# Designing a minibinder for guanylate kinase

The target is guanylate kinase from Bombilactobacillus mellifer.

Target sequence: MKKIIVLTGTSGVGKTTISHYLAAAYHIPAIITHTTRPPRSQEKNGVDYYFETPASFAQQDLIEQVSYAGYRYGSSIQGLQQAWRHANVASIILDPAGAQKYYERLGQRVLFWFIVADVPVLTQRLQQRGDDAVQLKQRLQSQEFLRDLQVPVTLQSIATIIPNNDWRQTQQQLARLVQPLLAQTD

Starting binder: DEARLESLYERLEAVLAELRRRLRALRARARRRDDRASPGRPGRSSPIMVRLRTQINIAAVFILRIEESGNPSEESPAARAMERRVRAFLASLD

Modelled complex:
């Protein structure tokens, strides 16, 4: 059975690090998503995003979508099927609302991984990425940050908690989670 | 007013400590079951463990907001509401 790992968690928990590691260590690709934002000079269609017009975005069979900075972003069944042509397990980073849409649409194919880290670790990582004290304070007060600290009630029974305070311990847990998935593909 | 803020801070720290204690106890029990090769739901966390971990982070965020606030009295109503919800949750575990 083909699977989709949905990675969630607030800023600083290491979702991108885990996503890149899944691709590099286990050949679990992140799916390519859609946007109405114009590509930047280095970005390529079908690699970074599927770059859409508003009309072509609306024609996609979207599993979830959000608006950000005046543009729309979303993931589709077609994008997921494209990743599944090359791997039996794919991944995507979503907020909790997007994760709920995936579960509603795809049911038992969804592996809901909720990434957590202790608050001192989160703040240190955000500062290392360039947040100053004002930016950190604004982020800690934001509705997005607080929202992503929580798991919707409907997803709590299927959640896998992945602590990411110590990267080596996280890698060990990822190996235990992934090895059965890769064995099933045979 | 300063004494009231110190009392709130102490209560929030006590709530955070109790959440961490409950999480440690739950993790210790789960490890014993894994040592016995339990065939449970591999890879999924219990709903209680999910809630404990999220409540710990929420409590820690509110404590940090009070510590970093230029006007901590504005944070007090939200922090007291969070404290009430967490204490109700802890009581539900008994």
């Amino acid at each position: 059975m083909k699977k989709i790992i949905v990675l969630t968690g607030t800023s600083g928990v290491g979702k991108t690090t885990i996503s890149h590691y899944l691709a590099a260590a286990y050949h679990i690709p992140a799916i390519i998503t859609h946007t109405t934002r114009p590509p930047r000079s280095q970005e390529k269609n079908g690699v970074d995003y599927y770059f859409e017009t508003p009309a072509s975005f609306a024609q996609q069979d979207l599993i979830e979508q959000v608006s950000y900075a005046g543009y729309r972003y979303g993931s589709s069944i077609q994008g997921l099927q494209q990743a599944w042509r090359h791997a039996n397990v794919a991944s995507i980073i979503l907020d909790p609302a997007g994760a709920q849409k995936y579960y509603e649409r795809l049911g038992q194919r969804v592996l809901f991984w909720f990434i957590v880290a202790d608050v001192p670790v989160l703040t240190q990582r955000l500062q290392q990425r360039g947040d100053d004290a004002v930016q950190l304070k604004q982020r800690l007060q934001s509705q997005e940050f607080l929202r992503d600290l929580q798991v919707p009630v409907t997803l709590q029974s299927i959640a896998t908690i992945i602590p990411n305070n110590d990267w080596r311990q996280t890698q060990q847990q990822l190996a235990r989670l992934v090895q059965p998935l890769l064995a099933q593909t045979d | 007013d300063e004494a009231r803020l110190e009392s709130l801070y102490e209560r929030l720290e006590a709530v955070l400590a109790e959440l961490r204690r409950r999480l440690r106890a739950l993790r210790a029990r789960a490890r014993r079951r894994d040592d016995r090769a339990s065939p449970g739901r591999p890879g999924r966390s219990s709903p209680i463990m999910v809630r404990l971990r999220t409540q710990i982070n929420i409590a820690a965020v509110f404590i940090l907001r009070i510590e970093e606030s230029g006007n901590p009295s504005e944070e007090s109503p939200a922090a007291r509401a969070m404290e009430r919800r967490v204490r109700a949750f802890l009581a539900s575990l008994d």

All structures and binding effects here are computed predictions rather than laboratory measurements.

## Mutant 1: arginine 44 to lysine, threonine 54 to alanine

Problem: Binder Arg44 rests against target Ile158, and binder Thr54 against target Phe114, Leu149 and Gln150. What do smaller side chains do here?

Solution: The modelled interaction gets weaker, so the starting design stays. The mutant cannot be placed reliably on the target. Alanine's lack of a hydroxyl may contribute, but neither mutation is tested alone.

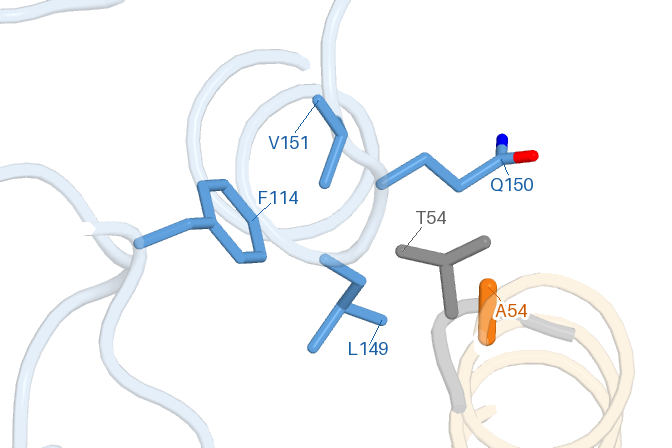
Threonine 54 to alanine near target Phe114, Leu149 and Gln150, with the old side chain gray, the new one orange and target residues blue. The close-ups each come from a single predicted structure, whose polar contacts are dashed; the text follows the consensus of the predictions, so the two can differ.

## Mutant 2: threonine 54 to serine, glutamate 68 to tryptophan

Problem: Binder Thr54 has those same neighbors, while Glu68 only grazes target Lys137. How does this pair fare?

Solution: The modelled interface improves greatly, making this the best design so far. Ser54 hydrogen-bonds to the target's Leu149 backbone and still touches Gln150, while Trp68 lies against target Thr123, Leu136 and Leu140. A well-placed hydroxyl, extra buried nonpolar surface, or both could explain the gain.

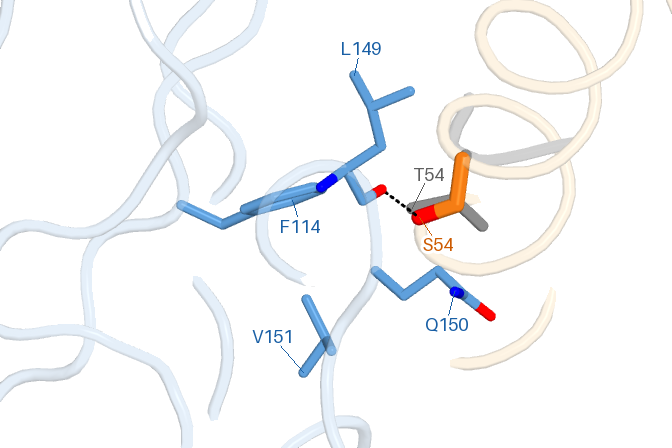
Threonine 54 to serine near target Phe114, Leu149 and Gln150.

## Mutant 3: serine 46 to asparagine, arginine 53 to valine

Problem: Binder Ser46 has no lasting target contact, and Arg53 leans on target Ile161. What follows from replacing both?

Solution: The pair is expected to help and is carried forward. Val53 meets target Val116, while Asn46 makes no consistent contact. Valine plausibly suits this nonpolar strand surface better than charged arginine.

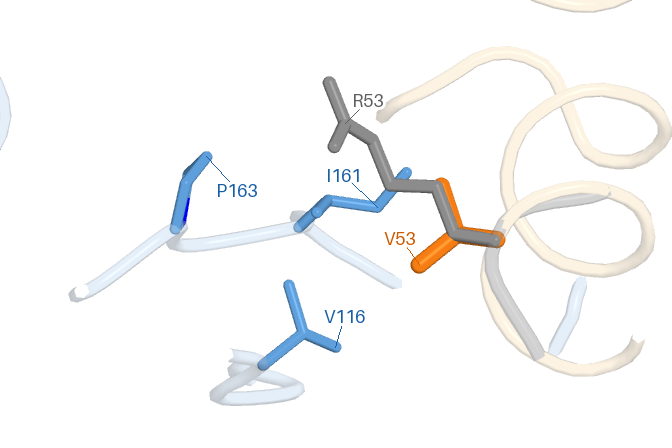
Arginine 53 to valine near target Val116 and Ile161.

## Mutant 4: serine 45 to glycine, valine 50 to leucine, valine 61 to alanine, glutamate 75 to aspartate

Problem: Binder Ser45 hydrogen-bonds to the backbone of target Ala159 and Ile161. Val50 touches target Val151, Ala159 and Ile161, Val61 touches target Val119 and Leu140, and Glu75 hydrogen-bonds to target Gln141. What happens when all four change?

Solution: The set is predicted to be severely damaging and is dropped. No trustworthy binding arrangement emerges. Glycine might loosen the helix and alanine leave a gap, but the cause is unresolved.

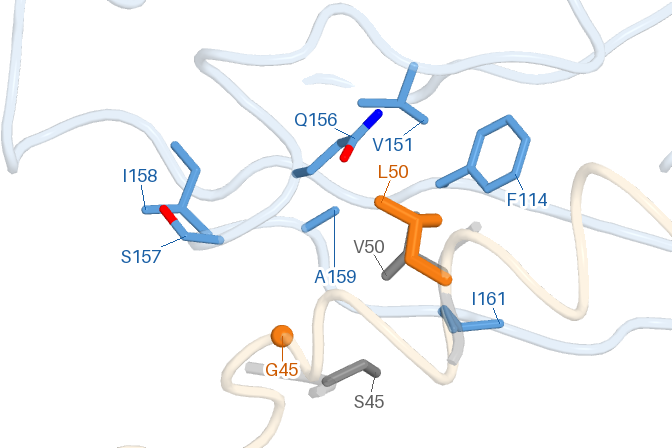
Valine 50 to leucine and serine 45 to glycine near target Val151, Ala159 and Ile161.

## Mutant 5: serine 45 to glycine, methionine 49 to asparagine, valine 53 to phenylalanine, glutamine 55 to arginine

Problem: Beyond Ser45's backbone bonds, binder Met49 contacts target Ile161, Val53 contacts target Val116, and Gln55 brushes target Gln150. How does the complex respond?

Solution: These mutations are predicted to destabilize the complex badly and are discarded. The binder's placement is again uncertain. Glycine 45 is a shared suspect, though polar asparagine or bulky phenylalanine could also fit the nonpolar strands poorly.

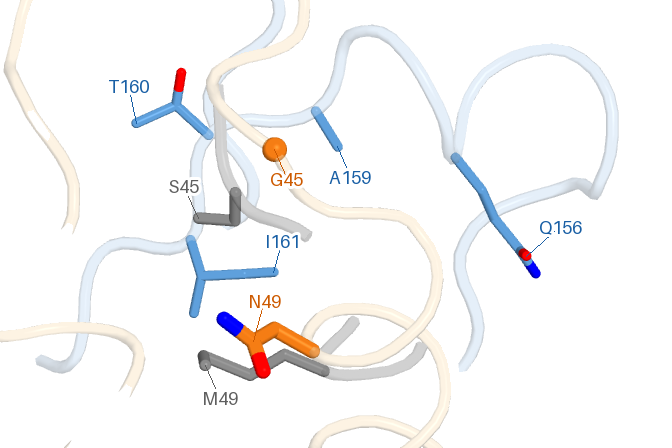
Serine 45 to glycine and methionine 49 to asparagine near target Ala159 and Ile161.

## Mutant 6: serine 45 to histidine, proline 47 to asparagine, arginine 51 to threonine, glutamate 75 to threonine

Problem: Binder Pro47 touches target Gln156 and Ser157, and Arg51 touches Gln156. What comes of changing them along with hydrogen-bonding Ser45 and Glu75?

Solution: The modelled interface deteriorates sharply, and the mutant is set aside. Asn47 hydrogen-bonds to the target's Ser157 backbone and Thr51 to target Gln156, but His45 and Thr75 lose their contacts, as do binder Gly43 and Arg44. The new bonds apparently cannot compensate.

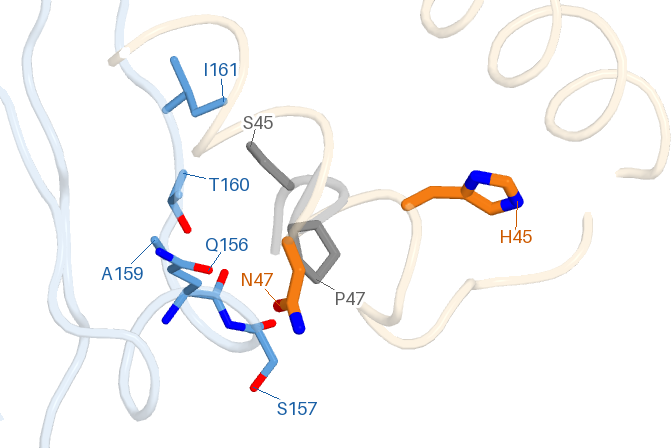
Proline 47 to asparagine and serine 45 to histidine near target Gln156, Ser157 and Ala159.

## Mutant 7: alanine 3 to glutamate, arginine 20 to lysine

Problem: Both residues sit in the binder's first helix, without lasting target contacts. Do they matter?

Solution: The mutations are predicted to be tolerated, without a gain, and are not kept. Neither new residue engages the target, which probably explains why.

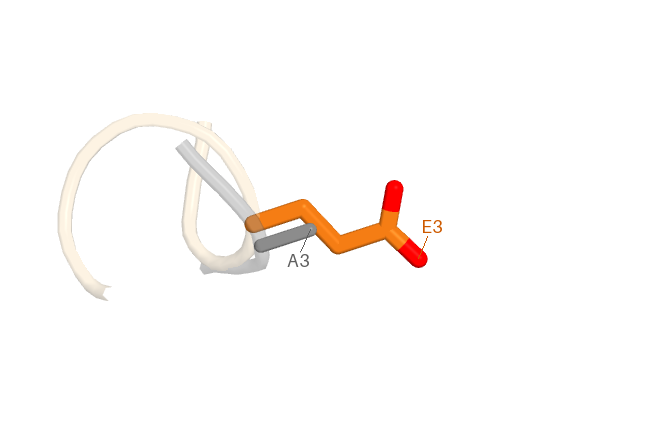
Alanine 3 to glutamate, with no target residue close enough to draw.

## Mutant 8: proline 47 to arginine, asparagine 57 to histidine, tryptophan 68 to isoleucine, serine 76 to valine

Problem: Binder Pro47 touches target Gln156 and Ser157, and Trp68 covers target Thr123, Leu136 and Leu140. Asn57 hydrogen-bonds to the target's Ala117 backbone and touches Val119 and Leu149, while Ser76 has no steady partner. What does this combination do?

Solution: It is predicted to be advantageous and becomes the best design so far. His57 keeps the Ala117 bond and meets target Val116. Arg47 touches target Gln156, Ile68 touches target Lys137, and Val76 stays unengaged.

Binder Asn46 gains hydrogen bonds to the backbone of target Gln156 and Ser157, while Gly43, Arg44 and Ser45 give up contacts. Removing proline may let the start of this helix settle differently, though no mutation can be credited alone.

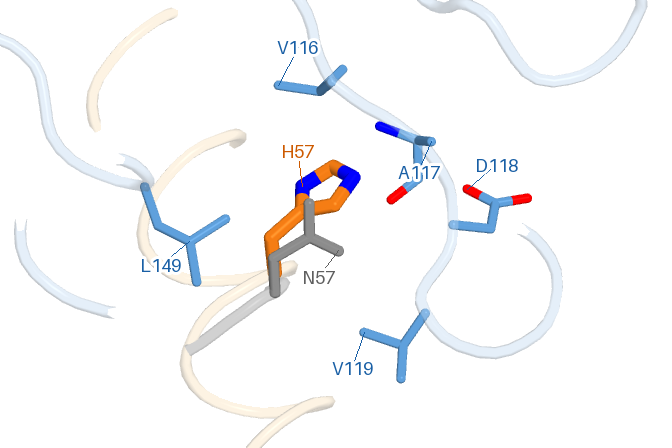
Asparagine 57 to histidine near target Val116, Ala117 and Leu149.

## Mutant 9: valine 15 to leucine, proline 42 to alanine, histidine 57 to glutamine, alanine 81 to glutamate

Problem: Binder Pro42 touches target Ser157, and His57 engages target Val116 and Ala117. Val15 and Ala81 lack regular contacts. Does the balance shift?

Solution: The modelled interaction holds about level, so nothing is adopted. Ala42 loses its contact, and Leu15 and Glu81 make none. Gln57 preserves both histidine contacts and adds target Leu149, suggesting that another hydrogen-bonding side chain can serve here.

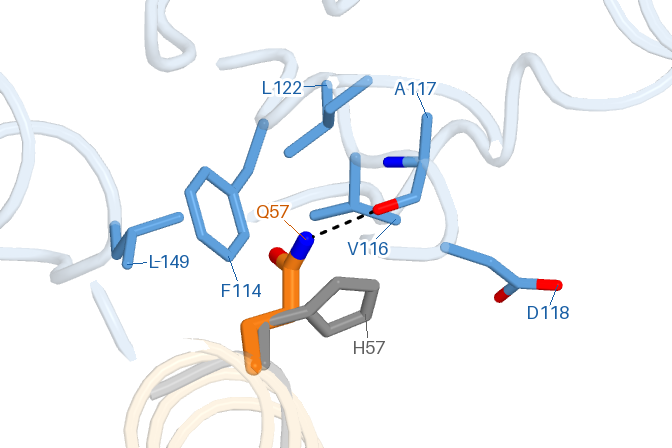
Histidine 57 to glutamine near target Val116, Ala117 and Leu149.

## Mutant 10: arginine 27 to glutamine, arginine 65 to leucine

Problem: Binder Arg27 has no steady contact. Arg65 hydrogen-bonds to the target's Leu140 backbone and lies against Leu140 and Gln141. What is the effect of removing both charges?

Solution: Little change is predicted, and the best design so far stands. Leu65 loses the hydrogen bond but touches target Lys137, Leu140 and Gln141. Binder Glu75 gains a salt bridge to Lys137, perhaps offsetting the loss.

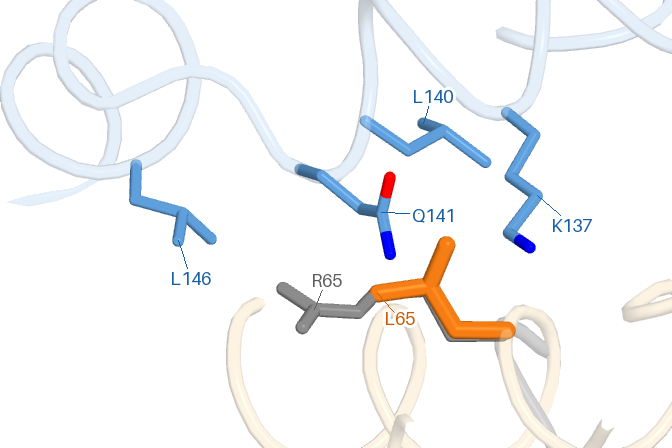
Arginine 65 to leucine near target Lys137, Leu140 and Gln141.

## Mutant 11: glycine 43 to lysine, valine 61 to arginine, arginine 65 to phenylalanine, glycine 70 to asparagine

Problem: Binder Gly43 and Gly70 skim target Ser157 and Lys137, respectively. Val61 sits against target Leu140 and Phe145, and Arg65 against Leu140 and Gln141. How do these replacements fit?

Solution: They are expected to hurt and are not retained. Lys43 reaches target Ser157, Asn70 still skims Lys137, and Arg61 adds a bond to the target's Leu140 backbone. Phe65 touches target Lys137 and Gln141 but leaves Leu140, and binder Phe62 loses target Leu146. A charge at 61, among nonpolar neighbors, may be costly.

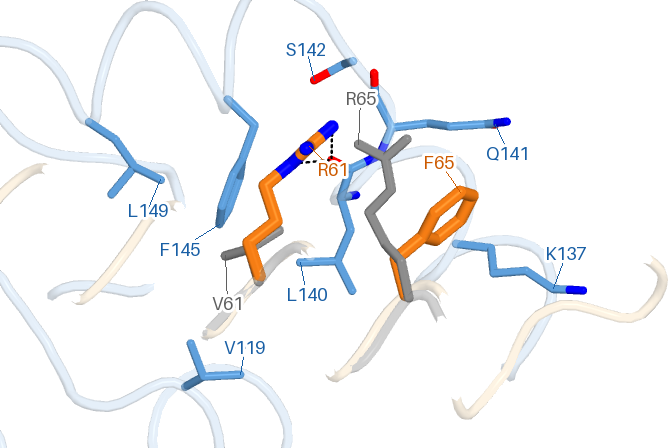
Valine 61 to arginine and arginine 65 to phenylalanine near target Leu140, Gln141 and Phe145.

## Mutant 12: asparagine 46 to aspartate, arginine 47 to glutamine, alanine 60 to threonine, arginine 65 to lysine

Problem: Binder Asn46 hydrogen-bonds to the backbone of target Gln156, Ser157 and Ala159. Arg47 touches target Gln156, Ala60 target Val119, and Arg65 target Leu140 and Gln141. What do these substitutions bring?

Solution: The modelled interaction gets much weaker, and the mutant is dropped. With no dependable model of the complex, explanations are tentative: aspartate lacks asparagine's hydrogen-bond donor, and threonine may crowd target Val119.

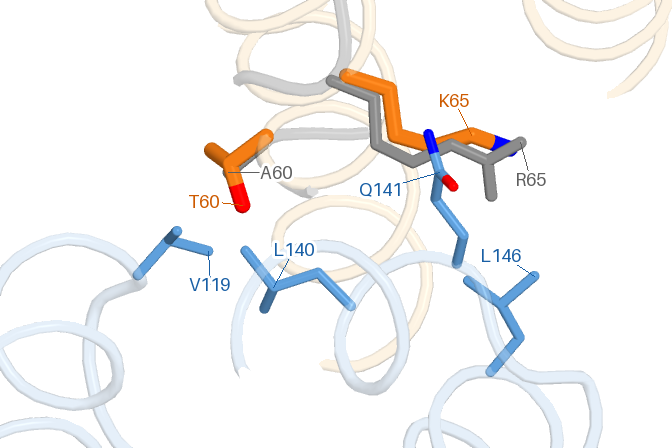
Arginine 65 to lysine and alanine 60 to threonine near target Val119, Leu140 and Gln141.

## Mutant 13: arginine 65 to leucine, glycine 70 to aspartate

Problem: Binder Arg65 engages target Leu140 and Gln141, and Gly70 grazes target Lys137. Does an acid near that lysine make a difference?

Solution: The pair is predicted to be neutral and is not kept. Leu65 repeats its earlier contacts, and binder Glu75 again pairs with target Lys137. Asp70 finds no stable partner, so its charge likely adds little.

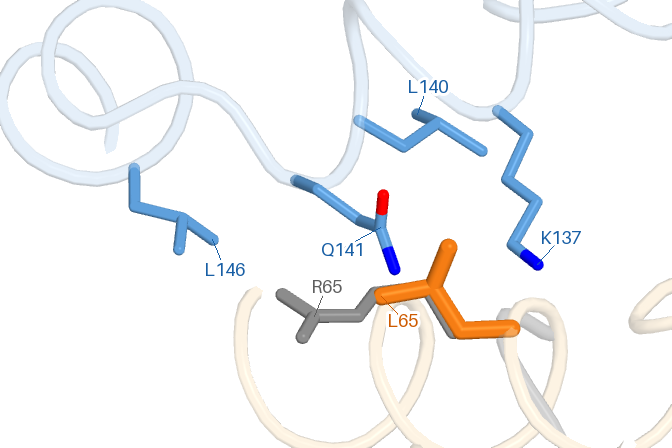
Arginine 65 to leucine near target Lys137, Leu140 and Gln141.

## Mutant 14: phenylalanine 62 to tyrosine, arginine 65 to leucine

Problem: Binder Phe62 rests on target Leu146, near Arg65's contacts with Leu140 and Gln141. What does a ring hydroxyl do alongside leucine 65?

Solution: The modelled interface fares about the same, leaving the best design so far in place. Tyr62 keeps the Leu146 contact and Leu65 behaves as before. The shared aromatic ring probably does the work at 62.

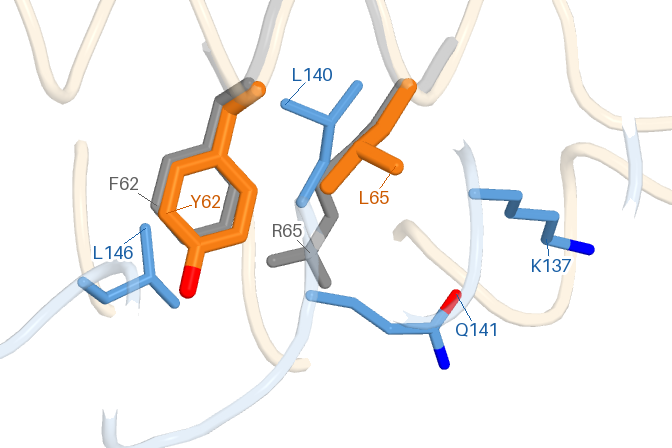
Arginine 65 to leucine and phenylalanine 62 to tyrosine near target Leu140, Gln141 and Leu146.

## Mutant 15: methionine 49 to tryptophan, histidine 57 to isoleucine

Problem: Binder Met49 touches target Ile161, while His57 touches target Val116 and hydrogen-bonds to the Ala117 backbone. How does this nonpolar pair perform?

Solution: It is predicted to destabilize the complex substantially and is discarded. Trp49 still touches target Ile161. Ile57 touches target Val116 and Leu149 but loses the Ala117 bond that asparagine, histidine and glutamine all make. That loss is a plausible cause, though tryptophan's bulk may contribute.

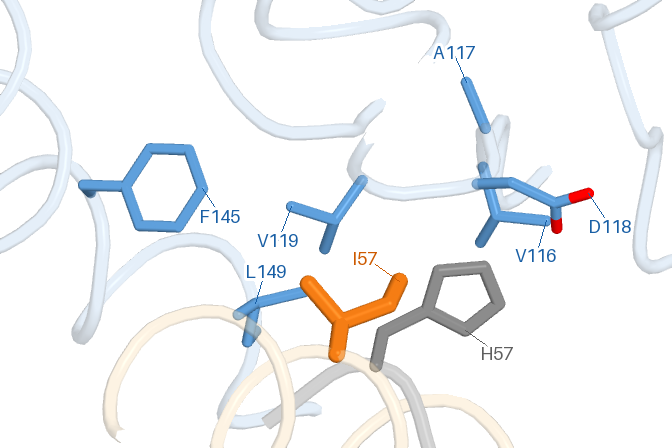
Histidine 57 to isoleucine near target Val116, Ala117 and Leu149.

## The final design

Mutant 8 is the best overall, with a confidently modelled interface and far better predicted binding than the start. It carries Asn46, Arg47, Val53, Ser54, His57, Ile68 and Val76.

Final sequence: DEARLESLYERLEAVLAELRRRLRALRARARRRDDRASPGRPGRSNRIMVRLVSQIHIAAVFILRIEISGNPSEEVPAARAMERRVRAFLASLD

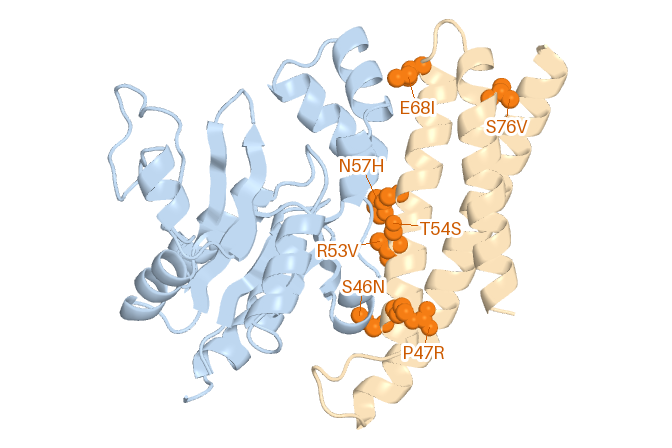
The final complex, with the target pale blue, the binder pale orange and side chains that differ from the start as orange spheres.

## What this target wants

The predictions favor a binder whose second helix combines nonpolar contacts with hydrogen bonds to the target's backbone. The favored polar anchors are Asn46 for target Gln156, Ser157 and Ala159, Ser54 for target Leu149, and histidine or glutamine at 57 for target Ala117.

Around them, binder Met49, Val50 and Val53 cover the target's Val116, Val151 and Ile161, and Ile58 meets target Leu149. Binder Ala60, Val61 and Leu64 fit against target Val119, Leu140 and Phe145. Binder position 62 accepts phenylalanine or tyrosine, and 65 arginine or leucine.

The predictions argue against replacing Ser45, putting aspartate at 46, charging position 61 or removing the hydrogen-bonding group at 57. Each warning comes from combined mutations, so individual blame remains uncertain.